# Mutating a minibinder against a Brevibacillus MurNAc-LAA domain

The target is a MurNAc-LAA domain-containing protein from Brevibacillus, possibly just one domain of it: MDLSGKKILIDPGHGGAFPGVTYKGRQEKDCTLKISKALENLLEEEGATVYMTRTRDKDFGGKDIEDDINKRVEYINNRYTGKGIDVLLSIHVNTERFISRCQRRLYFDPPSPV

The starting design is a 68-residue minibinder: MIRIRPPTLEEITKALKLLQRFSSSEPAPDTERLEEKDDDGDRVVLDVARLPNGSLFAVLTIYDSDDD

The two are predicted to dock like this:
């Protein structure tokens, strides 16, 4: 693979007060972080520039799950708009999957109308 | 049933191949799902959509095999 010139933002799912799915003492937030760190190394080996929304166990300061998702989106938009991100890569571990069409529309969409 | 374990190198490699295929191919539709399975039956699913600014939004979901 050749990812030279690509900028990838990895967003390890959940974190901090929001563990995601838990099973036998394991928490999704920890698994997504481990996956994300391994993926960062592999992507960099292929020539990509990689950023991560978190590199530790943290959340984005939300008072509940929905608020934390909104604050995560705000963090990403404030920090990475205009940085030339080619791929925003969200990492999850579970048996149910979907793309949130509403969440998709919020990323890199400026809050102010022109 | 949801199982959480550290990913294998094979699962991560499959995720990279899915991402590279999508980012290097024709313009993506509103959403698209790409899925790969390994020899052990583990699944890596990549759901991809294009954002308003032209960036890709991808959700990588890793499923354990049923090996309890």
């Amino acid at each position: 693979m050749d990812l030279s010139g690509k900028k990838i933002l990895i967003d390890p799912g959940h974190g901090g007060a929001f563990p995601g799915v838990t099973y036998k003492g394991r928490q999704e937030k920890d698994c997504t972080l481990k996956i994300s760190k391994a993926l960062e190394n592999l992507l960099e080996e292929e020539g990509a520039t990689v950023y991560m929304t978190r590199t530790r166990d943290k959340d984005f300061g939300g008072k509940d799950i929905e608020d934390d998702i909104n604050k995560r989106v705000e963090y990403i938009n404030n920090r990475y708009t205009g940085k030339g991100i080619d791929v925003l890569l969200s990492i999850h571990v579970n048996t149910e999957r979907f793309i949130s069409r509403c969440q998709r529309r919020l990323y890199f969409d400026p809050p102010s109308p022109v | 049933m949801i199982r959480i374990r550290p990913p294998t190198l094979e699962e991560i490699t499959k995720a990279l191949k899915l991402l590279q295929r999508f980012s290097s191919s024709e313009p993506a539709p509103d959403t698209e799902r790409l899925e790969e399975k390994d020899d052990d039956g583990d699944r890596v699913v990549l759901d991809v959509a294009r954002l308003p600014n032209g960036s890709l939004f991808a959700v990588l979901t890793i499923y354990d095999s049923d090996d309890d």

The binder's third strand pairs with target residues L88 to H92 through backbone hydrogen bonds. Its helix lies against target M1, A38, L42 and L89, its second strand reaches target R104, Y107 and F108, and its N-terminal loop runs past target V21 to C31. All structures and outcomes here are computed predictions, and none comes from a binding experiment.

1. The first mutant combines M1->Q with A49->E and comes out ahead of the starting design in the prediction. On the second strand, binder A49 simply rests against target R104, while glutamate keeps that contact and adds a salt bridge. Binder Q1 also sits closer against target Y23 than methionine does, and binder L51 loses touch with R104. The charge pair is a plausible source of the gain, but neither mutation is tested alone. Both are carried forward.

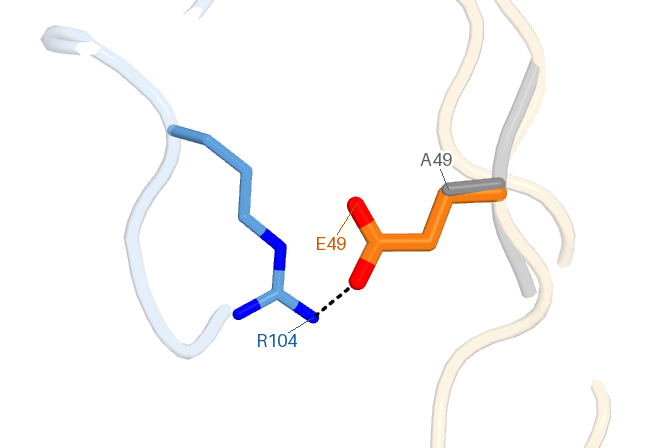
Binder mutation A49->E beside target R104, with the old side chain in gray, the new one in orange and the target in blue. Here and below, any dashes link polar atoms that lie close in one sampled model; some don't hold up in repeat predictions, and the text doesn't count them.

2. L16->V leaves predicted affinity about where it is. From the helix, binder L16 reaches target M1, L39, L42 and L43, whereas the shorter valine meets only L42 and L43. The extra reach of leucine appears to be worth little here, and the best design so far stays as it is.

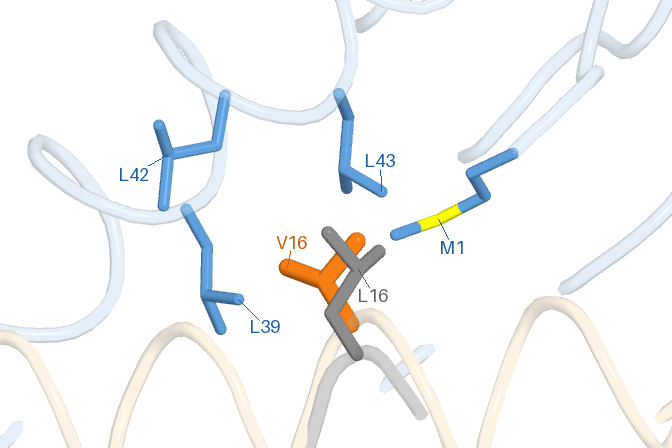
Binder mutation L16->V with target M1, L39, L42 and L43.

3. With R33->S, the prediction is again level with the best design so far. Binder R33, on the first strand, puts a positive charge near target R97. Serine removes that charge and only grazes R97. Any repulsion is probably weak, as it can be between flexible side chains, and the mutation is not kept.

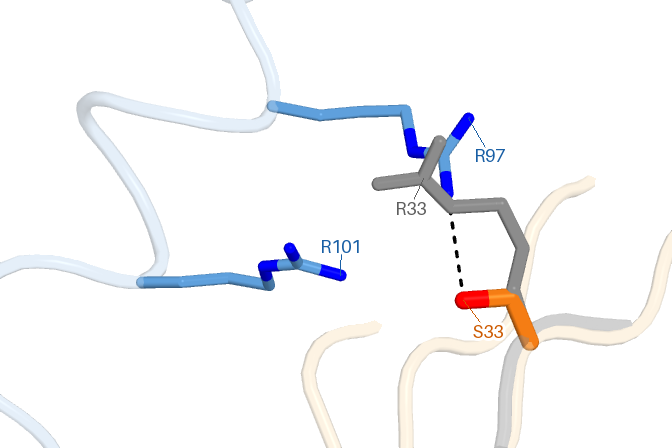
Binder mutation R33->S near target R97 and R101.

4. L60->K is predicted to bind far worse. Binder L60 sits in the third strand, where its backbone hydrogen-bonds to target S90 and H92 and its side chain lies against target I91. The mutant cannot be placed reliably on the target, so there are no new contacts to read. A likely cause is the cost of burying a charge among hydrophobic residues. Leucine stays.

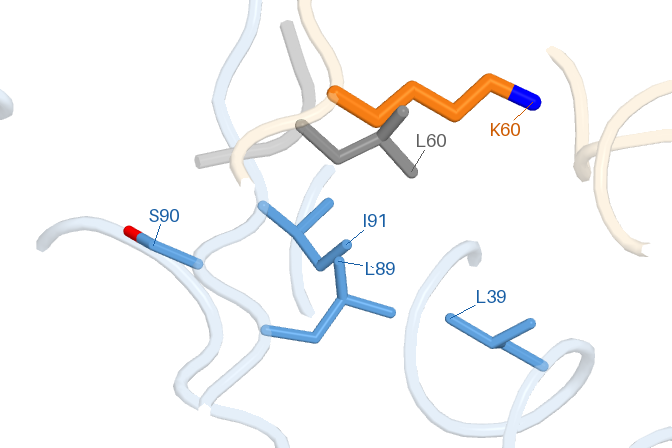
Binder mutation L60->K with target L39, L89, S90 and I91.

5. Predicted affinity falls steeply with A58->P. Binder A58, also in the third strand, pairs its backbone with target L88 and S90, and the proline mutant has no dependable binding arrangement. Proline lacks an amide hydrogen to donate and restricts the backbone's shape, so it probably disrupts the strand pairing. The mutation is dropped.

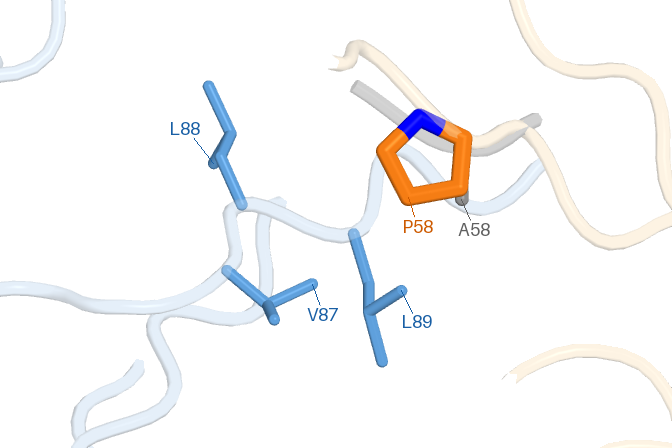
Binder mutation A58->P beside target V87, L88 and L89.

6. Together, N53->D and F57->E make little difference to the prediction. In the binder loop before the third strand, N53 touches target F108, a contact aspartate gives up. Binder F57 spreads over target L88, S90, R104 and Y107, while glutamate only brushes L88 and L106. The salt bridge from binder E49 to target R104 disappears too, which cautions against treating it as essential. The contacts do not explain why these losses cost so little. Neither mutation is kept.

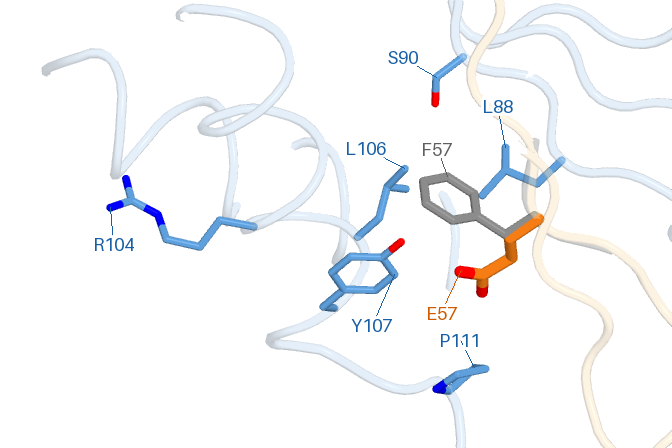
Binder mutation F57->E with target L88, S90, R104, L106, Y107 and P111.

7. The I4->R mutant is predicted to bind about as well as the best design so far. In the N-terminal loop, binder I4 nestles among target V21, Q27, E28, C31 and V93 and makes a backbone hydrogen bond to target R26. Arginine loses all this and ends up near the like charge of target K24. The binder also shifts, bringing its Q20 against target D2 and L3. Those contacts may compensate, or the loop may contribute little to begin with. Isoleucine remains.

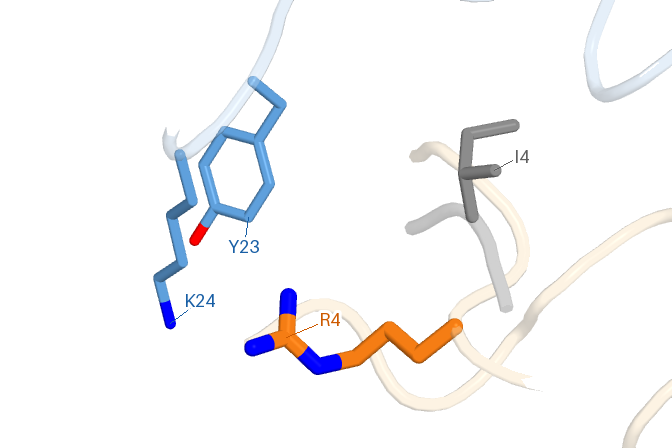
Binder mutation I4->R near target Y23 and K24, with the old binder laid onto the new pose.

8. Pairing R3->M with D68->N has no clear effect on predicted affinity. Binder R3 leans on target Y23 and forms a backbone hydrogen bond to target N94, while binder D68, the last residue, skims target Y23 and K24. Neither replacement holds a lasting contact. This suggests that the ends of the binder supply little of its grip, and the design is left unchanged.

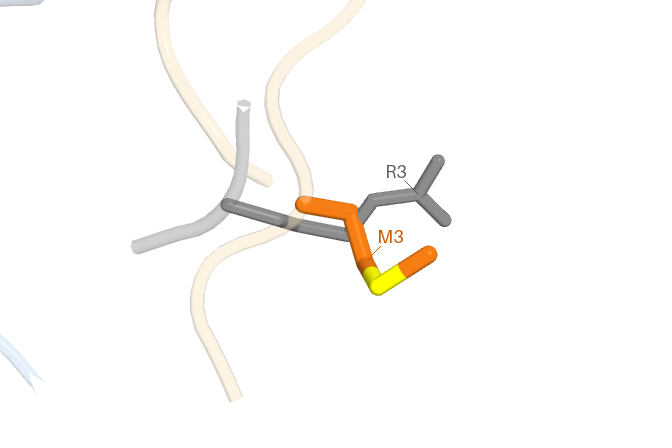
Binder mutation R3->M, with the old binder laid onto the new pose and no target residue close enough to draw.

9. A mutant carrying R33->P and L60->F comes out behind in the prediction. Binder P33 no longer approaches target R97. Binder F60 still meets target I91 and pairs with H92, but loses the backbone hydrogen bonding to S90. The larger ring may push the strands apart, or proline may distort the binder's first strand. The two effects cannot be separated, and both mutations are discarded.

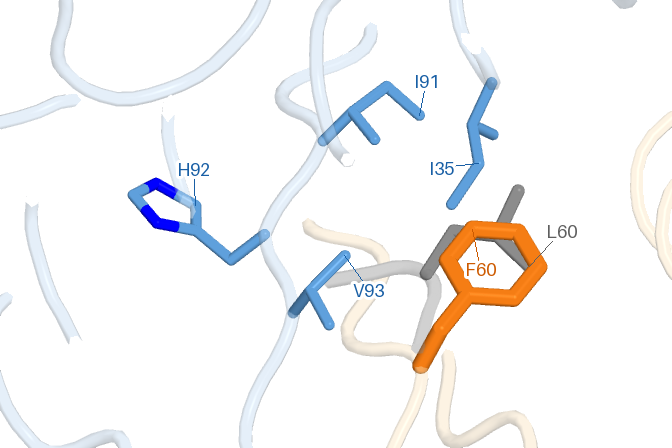
Binder mutation L60->F with target I35, I91, H92 and V93, the old binder laid onto the new pose.

10. Predicted affinity holds steady under R3->I plus I4->L. Binder I3 loses arginine's backbone bond to target N94 and most of its contact with target Y23. Binder L4 behaves much like isoleucine, keeping the bond to target R26 and the contacts with Q27, C31 and V93, though not V21 or E28. The loop again seems tolerant of change, and neither mutation is adopted.

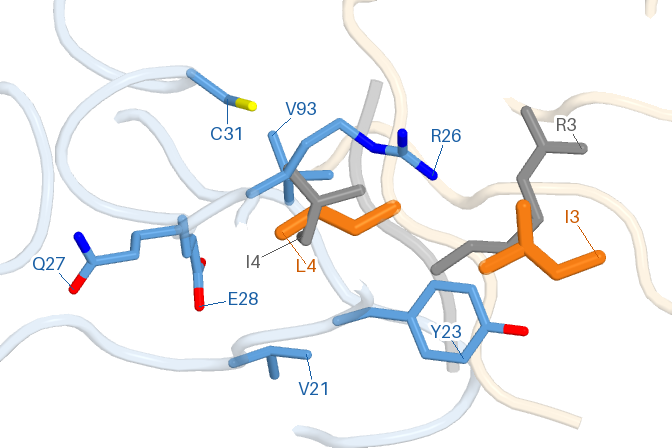
Binder mutations R3->I and I4->L with target V21, Y23, R26, Q27, E28, C31 and V93.

11. With S23->F and V59->T, predicted affinity rises. Binder S23, on the helix, has no stable contact with the target, but phenylalanine reaches target L3, I8, V87 and K6. In the third strand, binder V59 rests on target S100, whereas threonine only lightly meets S90, H92 and S100. An aromatic ring covering a largely hydrophobic patch is the likelier explanation, although no mutant isolates it. Both mutations enter the best design so far.

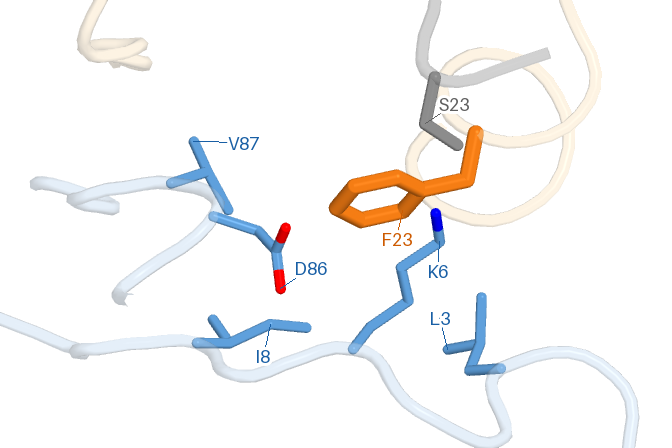
Binder mutation S23->F with target L3, K6, I8, D86 and V87.

12. L46->K combined with L56->A lands far behind in the prediction. Binder L46, on the second strand, has only a glancing contact with target L89. Binder L56, on the third, lies against target V87 and pairs its backbone with L88. The mutant yields no trustworthy placement. Lysine may disturb the binder's hydrophobic interior, and alanine may leave the paired strand poorly supported, but either could be responsible. Both leucines stay.

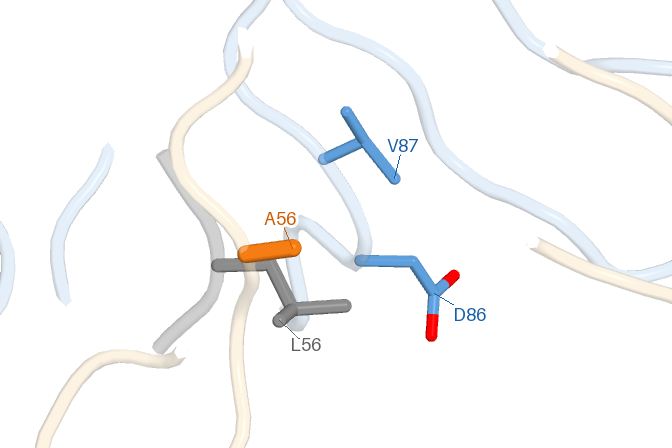
Binder mutation L56->A beside target D86 and V87.

13. The combination of R5->D and L16->R roughly ties with the best design so far in the prediction. Binder R5, in the N-terminal loop, hardly meets target R26 and C31, while aspartate forms a salt bridge with R26. On the helix, binder R16 keeps leucine's contact with target L42 but not the one with E46. The effects might cancel, or both might be small, as the earlier valine at position 16 would suggest. Neither mutation goes forward.

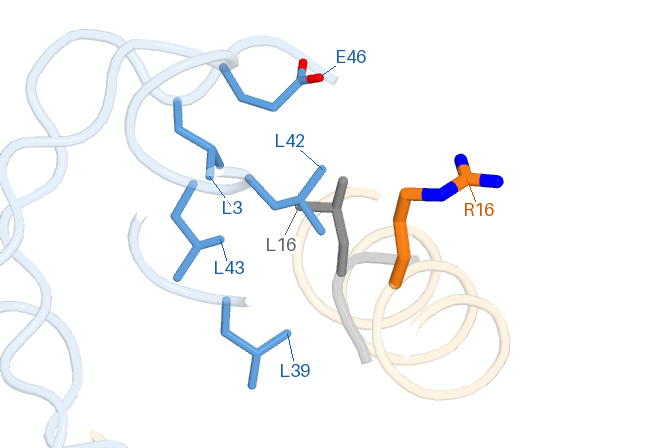
Binder mutation L16->R with target L3, L39, L42, L43 and E46.

14. A58->F brings a large fall in predicted affinity. Binder A58 faces target L89. Phenylalanine keeps that contact, adds target V87 and preserves the backbone pairing with L88 and S90. Elsewhere, binder L19 loses target L39, and binder Q1 and P6 lose target Y23 and R26. The local contacts do not explain so large a drop, but the ring may crowd a space suited to a methyl group. Alanine is retained.

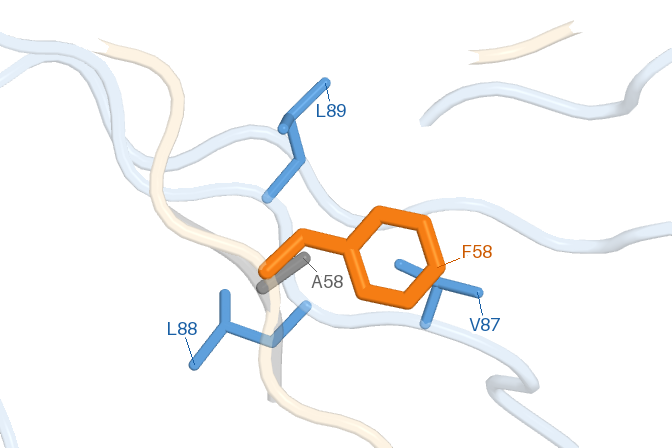
Binder mutation A58->F beside target V87, L88 and L89.

15. The L19->H mutant is predicted to bind worse. From the helix, binder L19 fits against target L39, L43 and L89, whereas histidine makes no persistent contact. The binder shifts, and its Q1 and I2 lose contacts as well. A polar ring is probably a poor partner for this cluster of leucines, and the mutation is set aside.

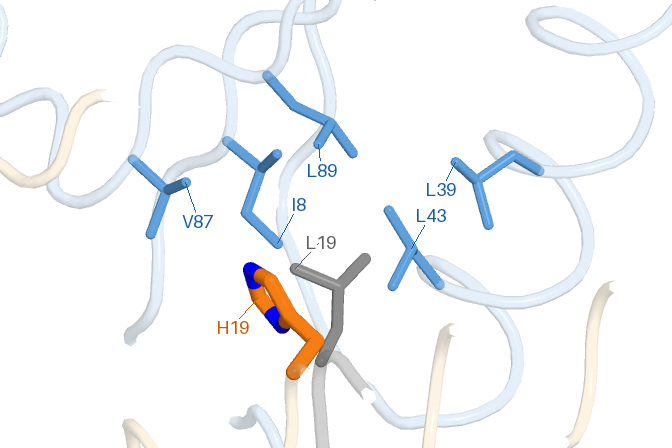
Binder mutation L19->H with target I8, L39, L43, V87 and L89.

16. With L60->Q, the design comes out far behind in the prediction. Binder L60 lies against target I91 and pairs with S90 and H92, but the glutamine mutant finds no convincing fit. Because glutamine is neutral, charge alone is unlikely to explain the earlier lysine result. The position seems to need a hydrophobic side chain, and the phenylalanine double mutant hints that shape matters too. L60 stays.

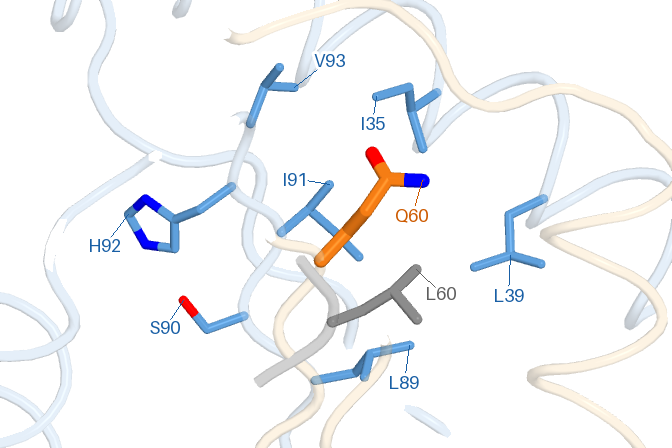
Binder mutation L60->Q with target I35, L39 and L89 to V93, the mutant laid onto the earlier design's pose.

17. I12->A is predicted to bind better. Binder I12, on the helix, contacts target I35, A38, L39 and L42, and alanine keeps only A38 and L39. Meanwhile, binder A15 gains target L39 and binder I62 gains target V93, while binder Q1 and I2 lose contacts. A smaller side chain may let the binder's helix settle more comfortably against the target's. This mutation is made alone, so the gain belongs to it, and it joins the best design so far.

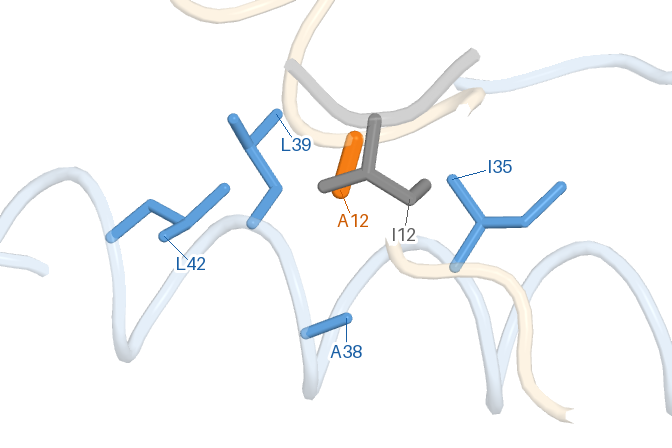
Binder mutation I12->A with target I35, A38, L39 and L42.

18. L51->E together with F57->Y leaves the prediction essentially unchanged. Binder L51, on the second strand, rests against target Y107, while glutamate only grazes target F108. Binder Y57 keeps phenylalanine's contacts with target L88 and S90 and trades R104 and Y107 for L106 and F108. As with the earlier glutamate at position 57, this region appears to accept more polar side chains. Neither mutation is kept.

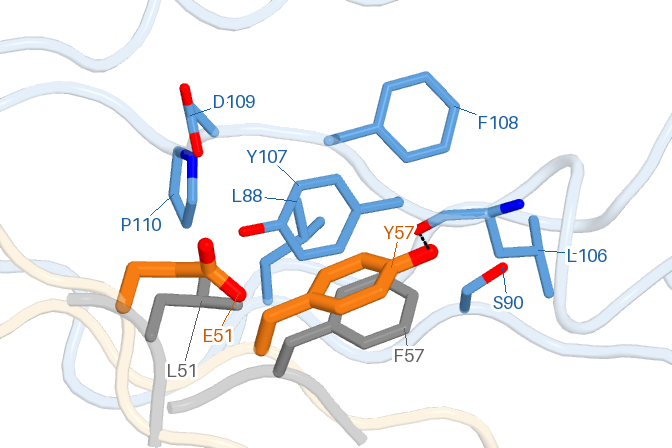
Binder mutations F57->Y and L51->E with target L88, S90 and L106 to P110.

The best design overall is mutant 17, which carries M1->Q, I12->A, S23->F, A49->E and V59->T. It is predicted to bind far better than the starting design, and its interface is modelled with confidence.

Its sequence is: QIRIRPPTLEEATKALKLLQRFFSSEPAPDTERLEEKDDDGDRVVLDVERLPNGSLFATLTIYDSDDD

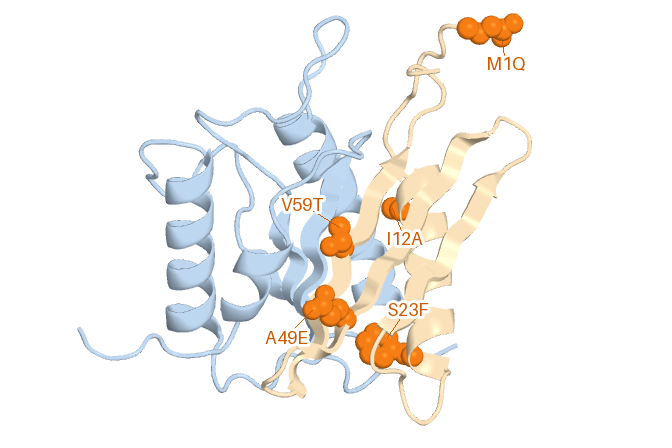
The final complex, with the target in pale blue, the binder in pale orange and the side chains that differ from the start as orange spheres.

Against this target, the predictions favor a binder that pairs a strand with target L88 to N94, here through the backbones of binder L56, A58, L60 and I62. Position 58 does best with small alanine, and position 60 with hydrophobic leucine against target L89 and I91. Proline or phenylalanine at 58 and lysine or glutamine at 60 all carry large predicted penalties. Binder L46 and L56 are also worth preserving, although they are only changed together.

Beside that strand, the predictions favor a helix whose hydrophobic side chains match the available space. That means alanine at binder position 12 facing target A38 and L39, and leucine rather than histidine at 19 near target L43. Phenylalanine at binder position 23, over target L3, K6 and V87, probably helps too, with the caveat that it arrives alongside V59->T.

The predictions are less particular elsewhere. Binder E49 makes a salt bridge with target R104, but one mutant loses it at no clear cost, and binder positions 3 to 5, 16, 51, 53 and 57 tolerate the replacements tried. What they favor most is an intact paired strand and a well-fitted hydrophobic face, with polar groups and excess bulk kept out of its center.